Reading a binder's interface on a bacterial HPt domain, one edit at a time

The target is an HPt domain-containing protein from the Terrabacteria group of bacteria, and the sequence used here may be a single domain of it: MGKYFDYKVAMSYLGGLDSLFRKVAGSFLEEYTDFDLKVKKALVEEEASAKDYMNSKLYALLHTLKGITLNLGFKQLYDELLPILASLKSGNYEKEKIASVLNTFDASFKELKEFIF
The binder is a minibinder of 66 residues, and its starting sequence was: MTMREAAREILEMIKEGKVPEPYKVLKFLLTMDLSEELYKEIQEIMERRFGVSPEEFEELVREAQS

Backbone model:
């Protein structure tokens, strides 16, 4: 088990069914290949133009990611996303923490990919 | 396939009885960004098979999305 991906955690959410895990993981690896670019673009655009969190693409991207992190065994990513999402709800852009989340995302994505392939 | 397509396939597996802990997996699906149609289908299964009231379902969704 690597630092960023924990298979046992993922199995605890998926009822221990490896085939279910592989279906979710495979879809994640396909859909989220450009996620860091989408987050960076949204951050730049929304920092220049204030948005309520309900209308924020940045918030939506990170909230959607949070929804799947524990199910893929990304505990550190989950823990880092919680305070960032709370800050965004308050209109606070914590750019250094968002950059850290993207590093954690990249590491988590890489570990999952190596586990699957 | 997309995450929503994967969720659809998982839901069909639950309907077919191929998932050992269907309630737990249904709760997992609620954490995903799903269409309103998929959420409604999950609600119907939770109500019909597990006795989850509409009020209890709203709380489950709120908790999953918190």
């Amino acid at each position: 088990m690597g630092k960023y991906f924990d298979y046992k955690v993922a199995m605890s959410y998926l009822g221990g069914l490896d085939s279910l895990f592989r279906k979710v993981a495979g879809s994640f690896l396909e859909e989220y290949t450009d996620f860091d670019l989408k987050v960076k673009k949204a951050l730049v655009e929304e920092e220049a133009s204030a948005k309520d969190y309900m209308n924020s693409k940045l918030y939506a991207l990170l909230h959607t990611l949070k929804g799947i992190t524990l199910n893929l065994g990304f505990k550190q990513l989950y823990d880092e996303l919680l305070p960032i999402l709370a800050s965004l709800k308050s209109g606070n852009y914590e750019k250094e923490k968002i950059a850290s989340v993207l590093n954690t995302f990249d590491a988590s994505f890489k570990e999952l990919k190596e586990f699957i392939f | 396939m997309t995450m929503r397509e994967a969720a659809r396939e998982i839901l069909e597996m639950i309907k077919e009885g191929k998932v050992p802990e269907p309630y737990k997996v249904l709760k997992f699906l609620l954490t995903m960004d799903l269409s309103e149609e998929l959420y409604k289908e999950i609600q119907e299964i939770m109500e019909r098979r597990f006795g989850v009231s509409p009020e209890e379902f709203e709380e489950l969704v709120r908790e999953a999305q918190s």

Every structure and every binding outcome described here was computed, and none was measured. HPt domains are best known for relaying phosphoryl groups in bacterial signaling.

The binder sits against several of the target's helices. The site has a greasy side, with Leu14, Leu17, Leu20, Val24, Phe28 and Ile68, and a polar side, with Lys23, Glu30, Glu31, His63, Lys66 and Asn71. In the starting model, the binder's first helix lays Met3, Ile10 and Met13 along the target, and Glu9 forms a salt bridge with the target's Lys23. Its second helix adds Val25, Phe28 and Thr31, while Gln65 and Ser66 make contact near the C-terminus. Each variant below is compared with the baseline, meaning the best design so far.

The first edit was Ala6→Thr, on the binder's first helix. Scoring Ala6→Thr suggests better predicted binding to the target, so it joined the baseline. Ala6 had only grazed the target's Lys23 and Ser27. Thr6 rested against Lys23 and Val24 and hydrogen-bonded to Ser27. A likely reason is that threonine brings both a methyl and a hydroxyl to a spot where alanine offered little.

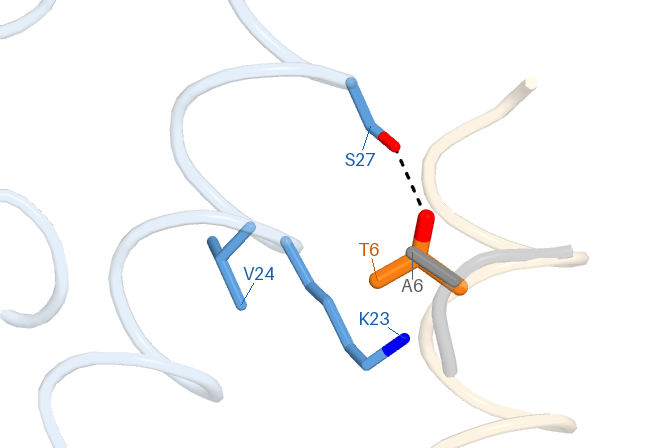
Ala6→Thr with the target's Lys23, Val24 and Ser27; the old side chain is gray, the new one orange and the target's residues blue. Only one of the repeated predictions is pictured each time, with dashes for its possible hydrogen bonds; a bond that most other predictions lack is treated as absent in the text.

Next came Val25→Glu, on the second helix. Record for Val25→Glu. Predicted outcome: large loss of affinity. The baseline stayed. Val25 had sat against the target's Leu14 and Leu20, and with glutamate the model no longer placed the binder with confidence. Putting a negative charge beside two leucines probably explains it.

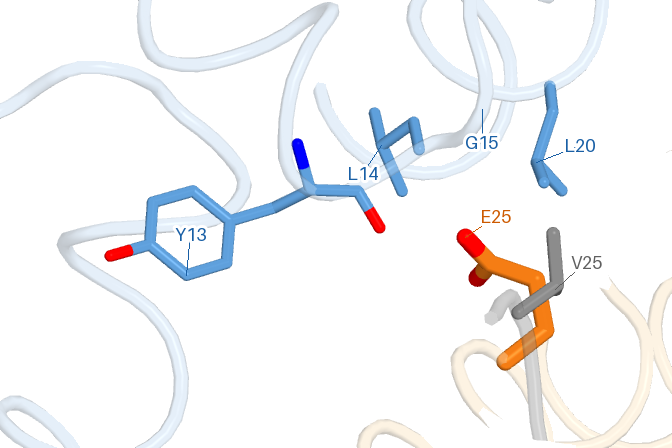
Val25→Glu with the target's Tyr13, Leu14, Gly15 and Leu20.

The next variant paired Met3→Arg, on the first helix, with Glu21→Gln, in a loop. Re: Met3→Arg and Glu21→Gln on this binder, the prediction is much looser binding, and the baseline stayed. Met3 had nestled among the target's Ser27, Phe28, Glu31 and Ile68, and Glu21 had touched Gly15. Neither contact survived in a trustworthy model. A charged arginine may suit the greasy part of that pocket poorly, but the pair alone can't assign blame.

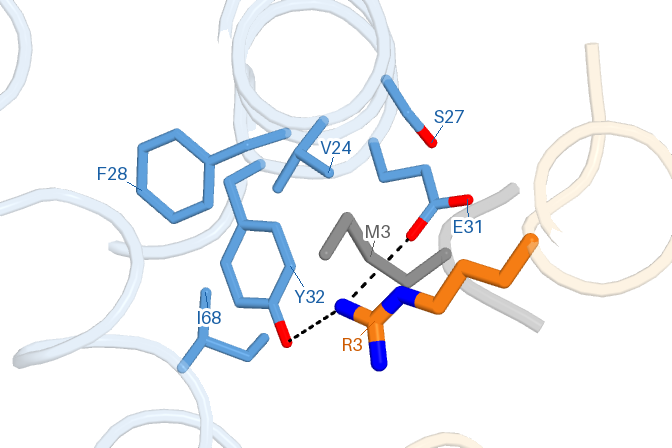
Met3→Arg with the target's Val24, Ser27, Phe28, Glu31, Tyr32 and Ile68.

Position 3 changed again, this time as Met3→Gly together with Gln65→Asp on the last helix. Scoring the pair suggests much poorer predicted binding to the target, and it was not carried forward. The binding pose again became unreliable. Glycine has no side chain to fill the space Met3 had occupied, which may be part of the reason. Gln65, which had met the target's His63, changed at the same time, so the cause stays open.

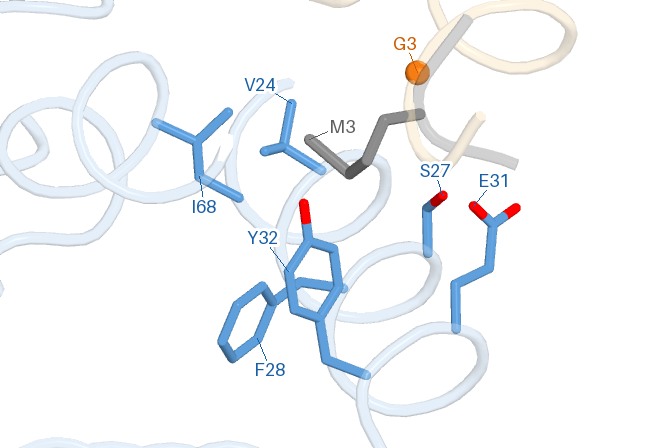
Met3→Gly with the target's Val24, Ser27, Phe28, Glu31, Tyr32 and Ile68.

Ile10→Val trimmed a side chain in the middle of the first helix. Record for Ile10→Val. Predicted outcome: no change in affinity. The baseline stayed. Both residues rested on the target's Leu20, and valine is simply a slightly smaller greasy side chain. Elsewhere, Met1 lost a backbone hydrogen bond to Ser27 and Met13 its contact with Lys23, while Pro20 gained one with Leu17.

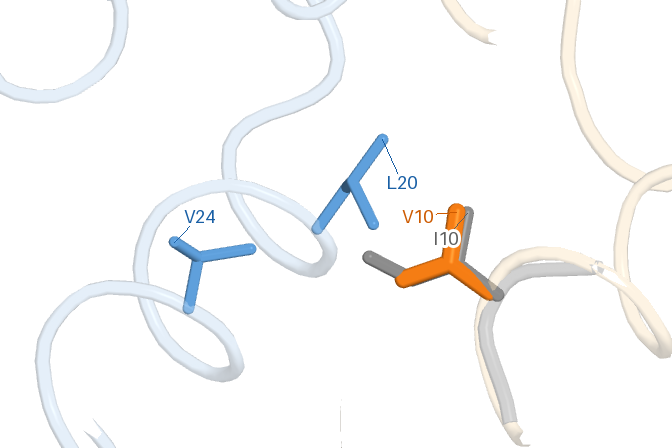
Ile10→Val with the target's Leu20 and Val24.

Ser66→Gly altered the binder's last residue. Re: Ser66→Gly on this binder, it is predicted to bind the target more loosely, so the baseline stayed. Ser66 had made a backbone hydrogen bond to the target's Lys66, whereas Gly66 only brushed Lys66 and Lys89. Glycine's extra flexibility may make that chain end harder to hold in place.

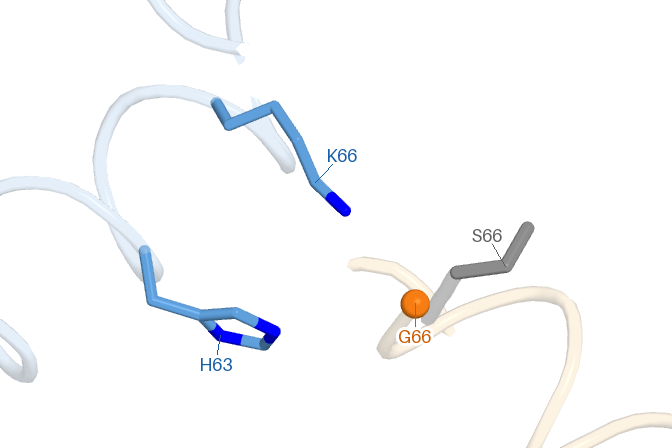
Ser66→Gly with the target's His63 and Lys66.

Two loop residues changed together in Glu21→Pro with Asp33→Phe. Scoring them suggests poorer predicted binding to the target, and the baseline was kept. Pro21 lost Glu21's contact with the target's Gly15. Phe33 kept Asp33's contact with Thr64 and added His63, so extra aromatic surface did not rescue the pair. Met1 also lost its backbone bond to Ser27. Which edit did the harm is unclear.

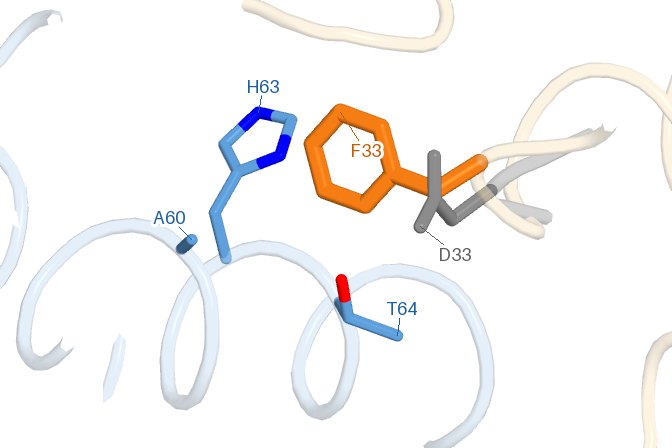
Asp33→Phe with the target's Ala60, His63 and Thr64.

Phe28→Tyr added a hydroxyl to an aromatic ring on the second helix. Record for Phe28→Tyr. Predicted outcome: no change in affinity. The edit was not kept. Both rings sat against the target's Leu14, Val24 and Asn71. The unchanged contacts fit the unchanged prediction, and the new hydroxyl made no listed hydrogen bond.

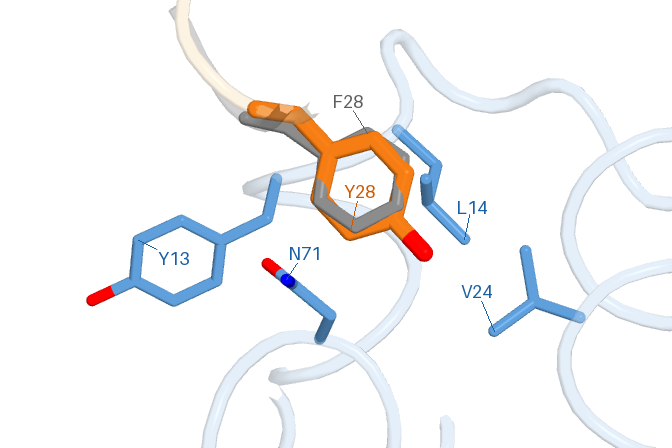
Phe28→Tyr with the target's Tyr13, Leu14, Val24 and Asn71.

The next variant joined Pro20→Tyr, in a loop, with Thr31→Val, on the second helix. Re: Pro20→Tyr and Thr31→Val on this binder, the prediction is far looser binding, and the baseline stayed. Thr31's side chain had hydrogen-bonded to the backbone of the target's Gly67 and to Asn71, while Pro20 had only skimmed Leu17. The variant gave no dependable pose. Valine is close to threonine in size but cannot hydrogen-bond through its side chain, a plausible cause, though Tyr20 may share it.

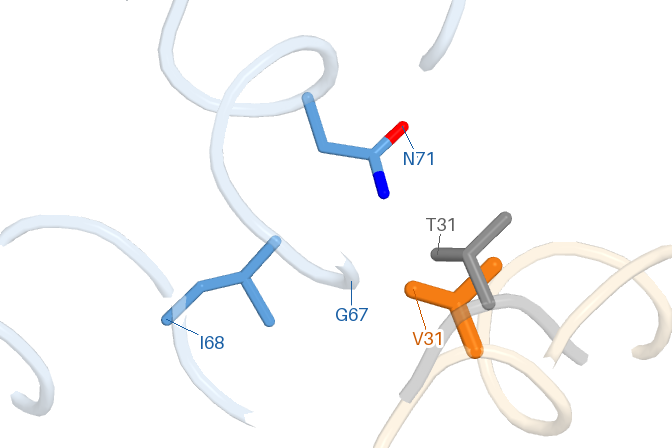
Thr31→Val with the target's Gly67, Ile68 and Asn71.

Met3→Leu was then combined with Phe28→Ala. Scoring the pair suggests much better predicted binding to the target, and both edits entered the baseline. Leu3 kept Met3's contacts, including the backbone hydrogen bond to Glu31, and also reached the target's Val24 and Tyr32. Ala28 gave up Leu14 and Val24 but touched Tyr13 and formed a backbone bond to Asn71. Leucine's compact, greasy shape may suit the pocket, but nothing here separates the two edits.

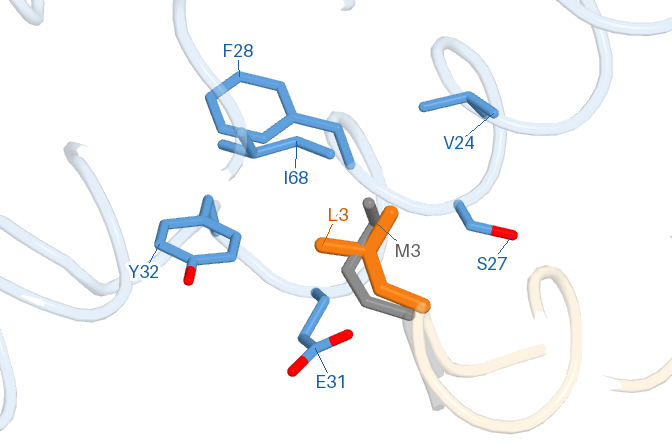
Met3→Leu with the target's Val24, Ser27, Phe28, Glu31, Tyr32 and Ile68.

Tyr39→Ile, on the third helix, came with Gln65→Asn. Record for Tyr39→Ile and Gln65→Asn. Predicted outcome: no change in affinity. The baseline stayed. Position 39 had no steady contact with the target before or after. Asn65 kept its hold on the target's His63 but lost the backbone bond to Lys66. Asparagine is a shorter side chain with the same amide group, which may be why it was tolerated.

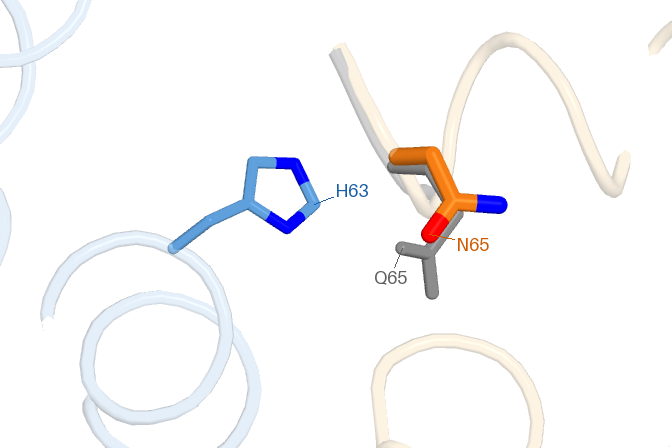
Gln65→Asn with the target's His63.

Glu21→Gln now appeared by itself. Re: Glu21→Gln on this binder, it is predicted to bind the target just as the baseline does, so nothing was carried forward. Glu21 had only a slight contact with the target's Gly15, while Gln21's side chain hydrogen-bonded to that residue's backbone. The contacts don't explain why this added nothing.

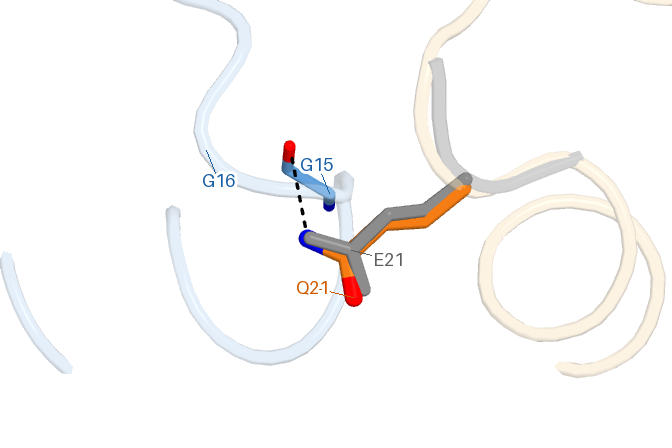
Glu21→Gln with the target's Gly15 and Gly16.

Thr2→Ile, near the start of the chain, was paired with Gln65→Ala. Scoring them suggests much poorer predicted binding to the target, and the baseline stayed. Ile2 actually gained contacts with the target's Ser27, Glu30 and Glu31. Against that, Met1 lost its backbone bonds to Ser27 and Glu30, Leu3 lost Val24, and Ala65 kept only a backbone bond to His63. Greasy isoleucine beside two glutamates may be a poor trade, but the pair leaves this unsettled.

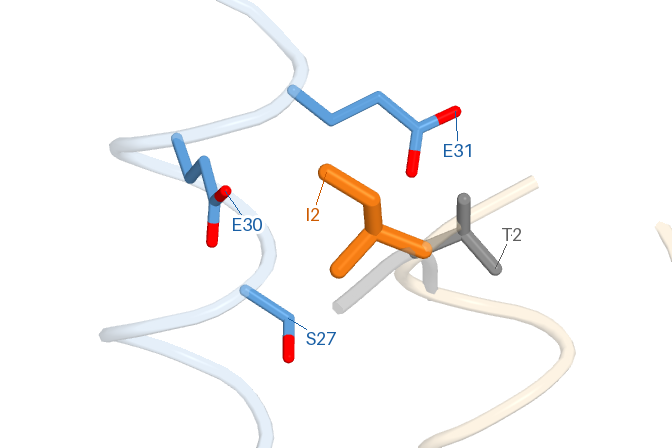
Thr2→Ile with the target's Ser27, Glu30 and Glu31.

Glu9→Trp, on the first helix, was combined with Lys24→Arg, on the second. Record for Glu9→Trp and Lys24→Arg. Predicted outcome: no change in affinity. The baseline was retained. Trp9 gave up the salt bridge with the target's Lys23 but lay against both Leu20 and Lys23, and Arg24's side chain hydrogen-bonded to the backbone of Ser12. Met13 and Val19 lost contacts nearby, so gains and losses may have roughly cancelled.

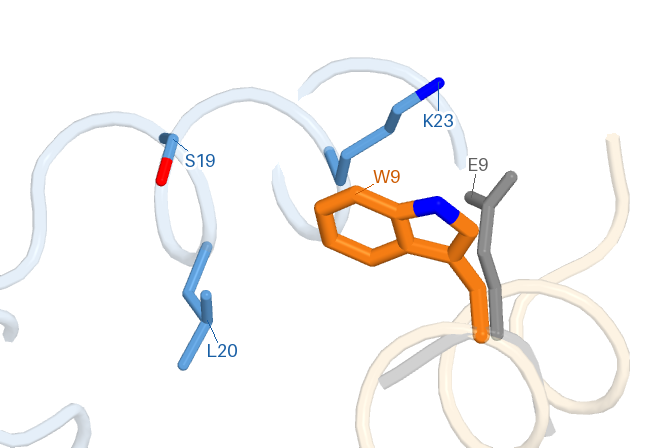
Glu9→Trp with the target's Ser19, Leu20 and Lys23.

Position 9 changed again in Glu9→Pro with Gln65→Met. Re: Glu9→Pro and Gln65→Met on this binder, the prediction is far looser binding, and the baseline stayed. The interface could no longer be modeled with confidence. Proline tends to disrupt a helix when placed inside one, which makes it a reasonable suspect, but Met65 cannot be cleared.

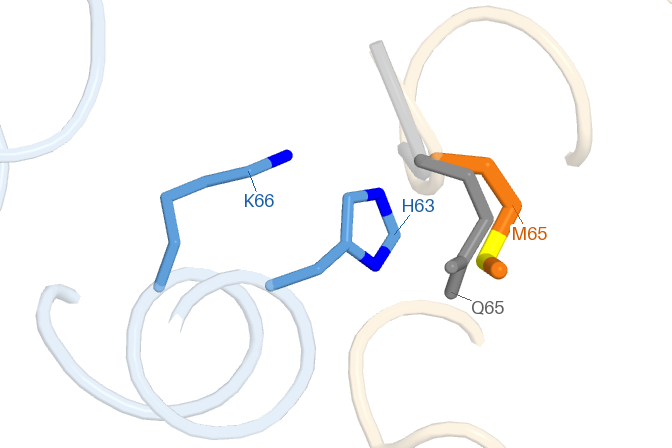
Gln65→Met with the target's His63 and Lys66.

Leu3→Gly tested position 3 on its own. Scoring Leu3→Gly suggests much poorer predicted binding to the target, so Leu3 remained. Leu3 had touched six of the target's residues, from Val24 to Ile68, and the glycine variant had no reliable pose. With no other edit involved, losing the side chain is the likely cause.

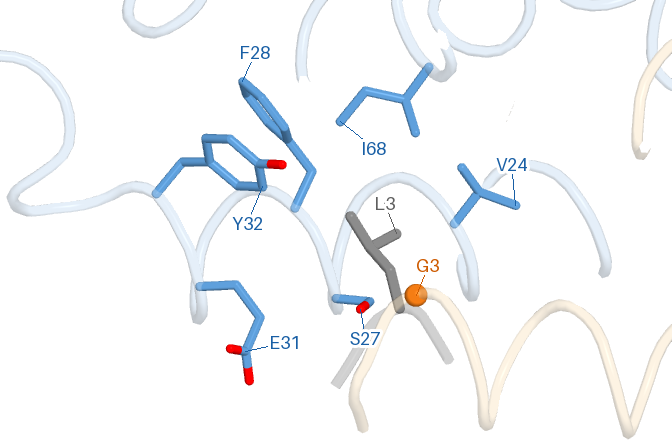
Leu3→Gly with the target's Val24, Ser27, Phe28, Glu31, Tyr32 and Ile68.

Ala28→Ser made a small polar change on the second helix. Record for Ala28→Ser. Predicted outcome: no change in affinity. The baseline stayed. Ser28 kept the contact with the target's Tyr13 and the backbone bond to Asn71, and its side chain added a hydrogen bond to Tyr13's backbone. Why that bond brought no gain isn't clear from the contacts.

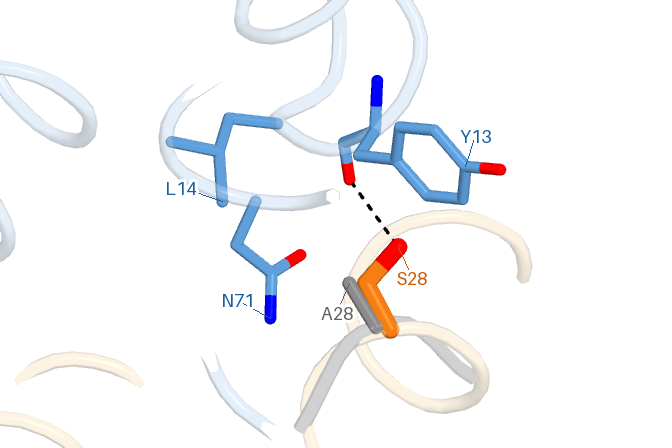
Ala28→Ser with the target's Tyr13, Leu14 and Asn71.

Met1→Gln, at the start of the chain, joined Val25→Lys. Re: Met1→Gln and Val25→Lys on this binder, much looser binding is predicted, and the baseline stayed. Gln1 kept both backbone bonds, to the target's Ser27 and Glu30. Lys25 still lay along Leu14 and Leu20 and even reached Leu17. A charged group among leucines is the likelier problem, though the edits were not separated.

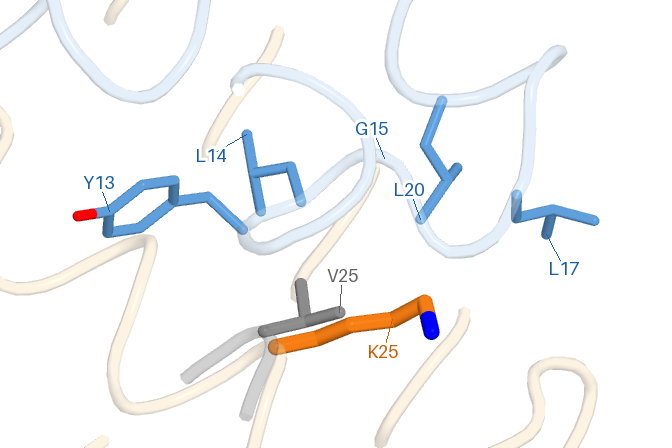
Val25→Lys with the target's Tyr13, Leu14, Gly15, Leu17 and Leu20.

Thr31→His was paired with Gln65→Thr. Scoring them suggests poorer predicted binding to the target, and the baseline stayed. His31 lost Thr31's hydrogen bonds to the target's Gly67 and Asn71, keeping only loose contacts there. Thr65 kept a backbone bond to His63 but not the side-chain contact. The bulkier histidine may fit badly, but either edit could be responsible.

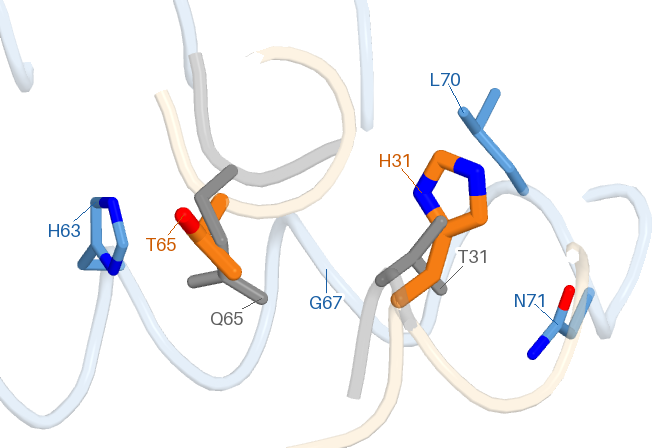
Thr31→His and Gln65→Thr with the target's His63, Gly67, Leu70 and Asn71.

The overall best design was therefore the baseline carrying Ala6→Thr, Met3→Leu and Phe28→Ala, predicted to bind far better than the start: MTLRETAREILEMIKEGKVPEPYKVLKALLTMDLSEELYKEIQEIMERRFGVSPEEFEELVREAQS

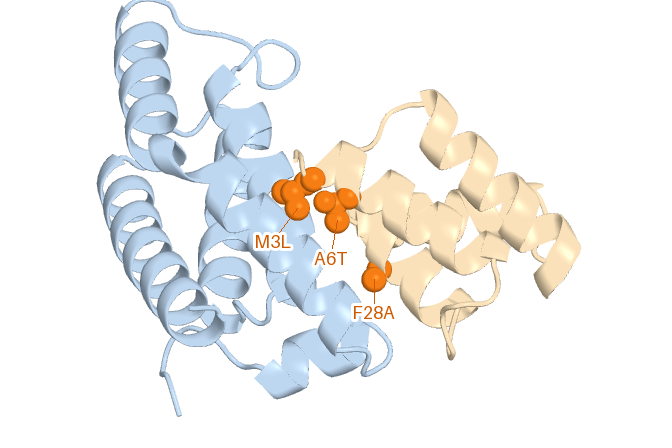
The whole final complex, with the target in pale blue, the binder in pale orange and the side chains that differ from the start as orange spheres.

What does this target want from a binder? The predictions favor a greasy side chain with some bulk at position 3, set among the target's Val24, Phe28, Tyr32 and Ile68. Leucine was in the best design, and glycine failed there even as a lone edit. Arginine also failed, though in a pair. Position 25 should stay uncharged and greasy against Leu14 and Leu20: glutamate failed alone, and lysine failed alongside another edit. Position 10 needs a greasy contact with Leu20, and isoleucine or valine will do.

Position 6 favors threonine, which meets Lys23, Val24 and Ser27. Threonine also looks worth keeping at position 31, where its side chain bonds to Gly67 and Asn71, although both replacements were tested in pairs. Position 28 is forgiving: tyrosine matched phenylalanine, and serine matched alanine. Near the C-terminus, serine was favored over glycine at position 66. At position 65, glutamine or asparagine looks safest beside His63, since the other replacements all appeared in weaker pairs.

The main things to avoid are charge facing the leucines, an empty position 3 and, more tentatively, proline within the first helix. Extra contacts are no guarantee either, as several variants gained them without any predicted improvement.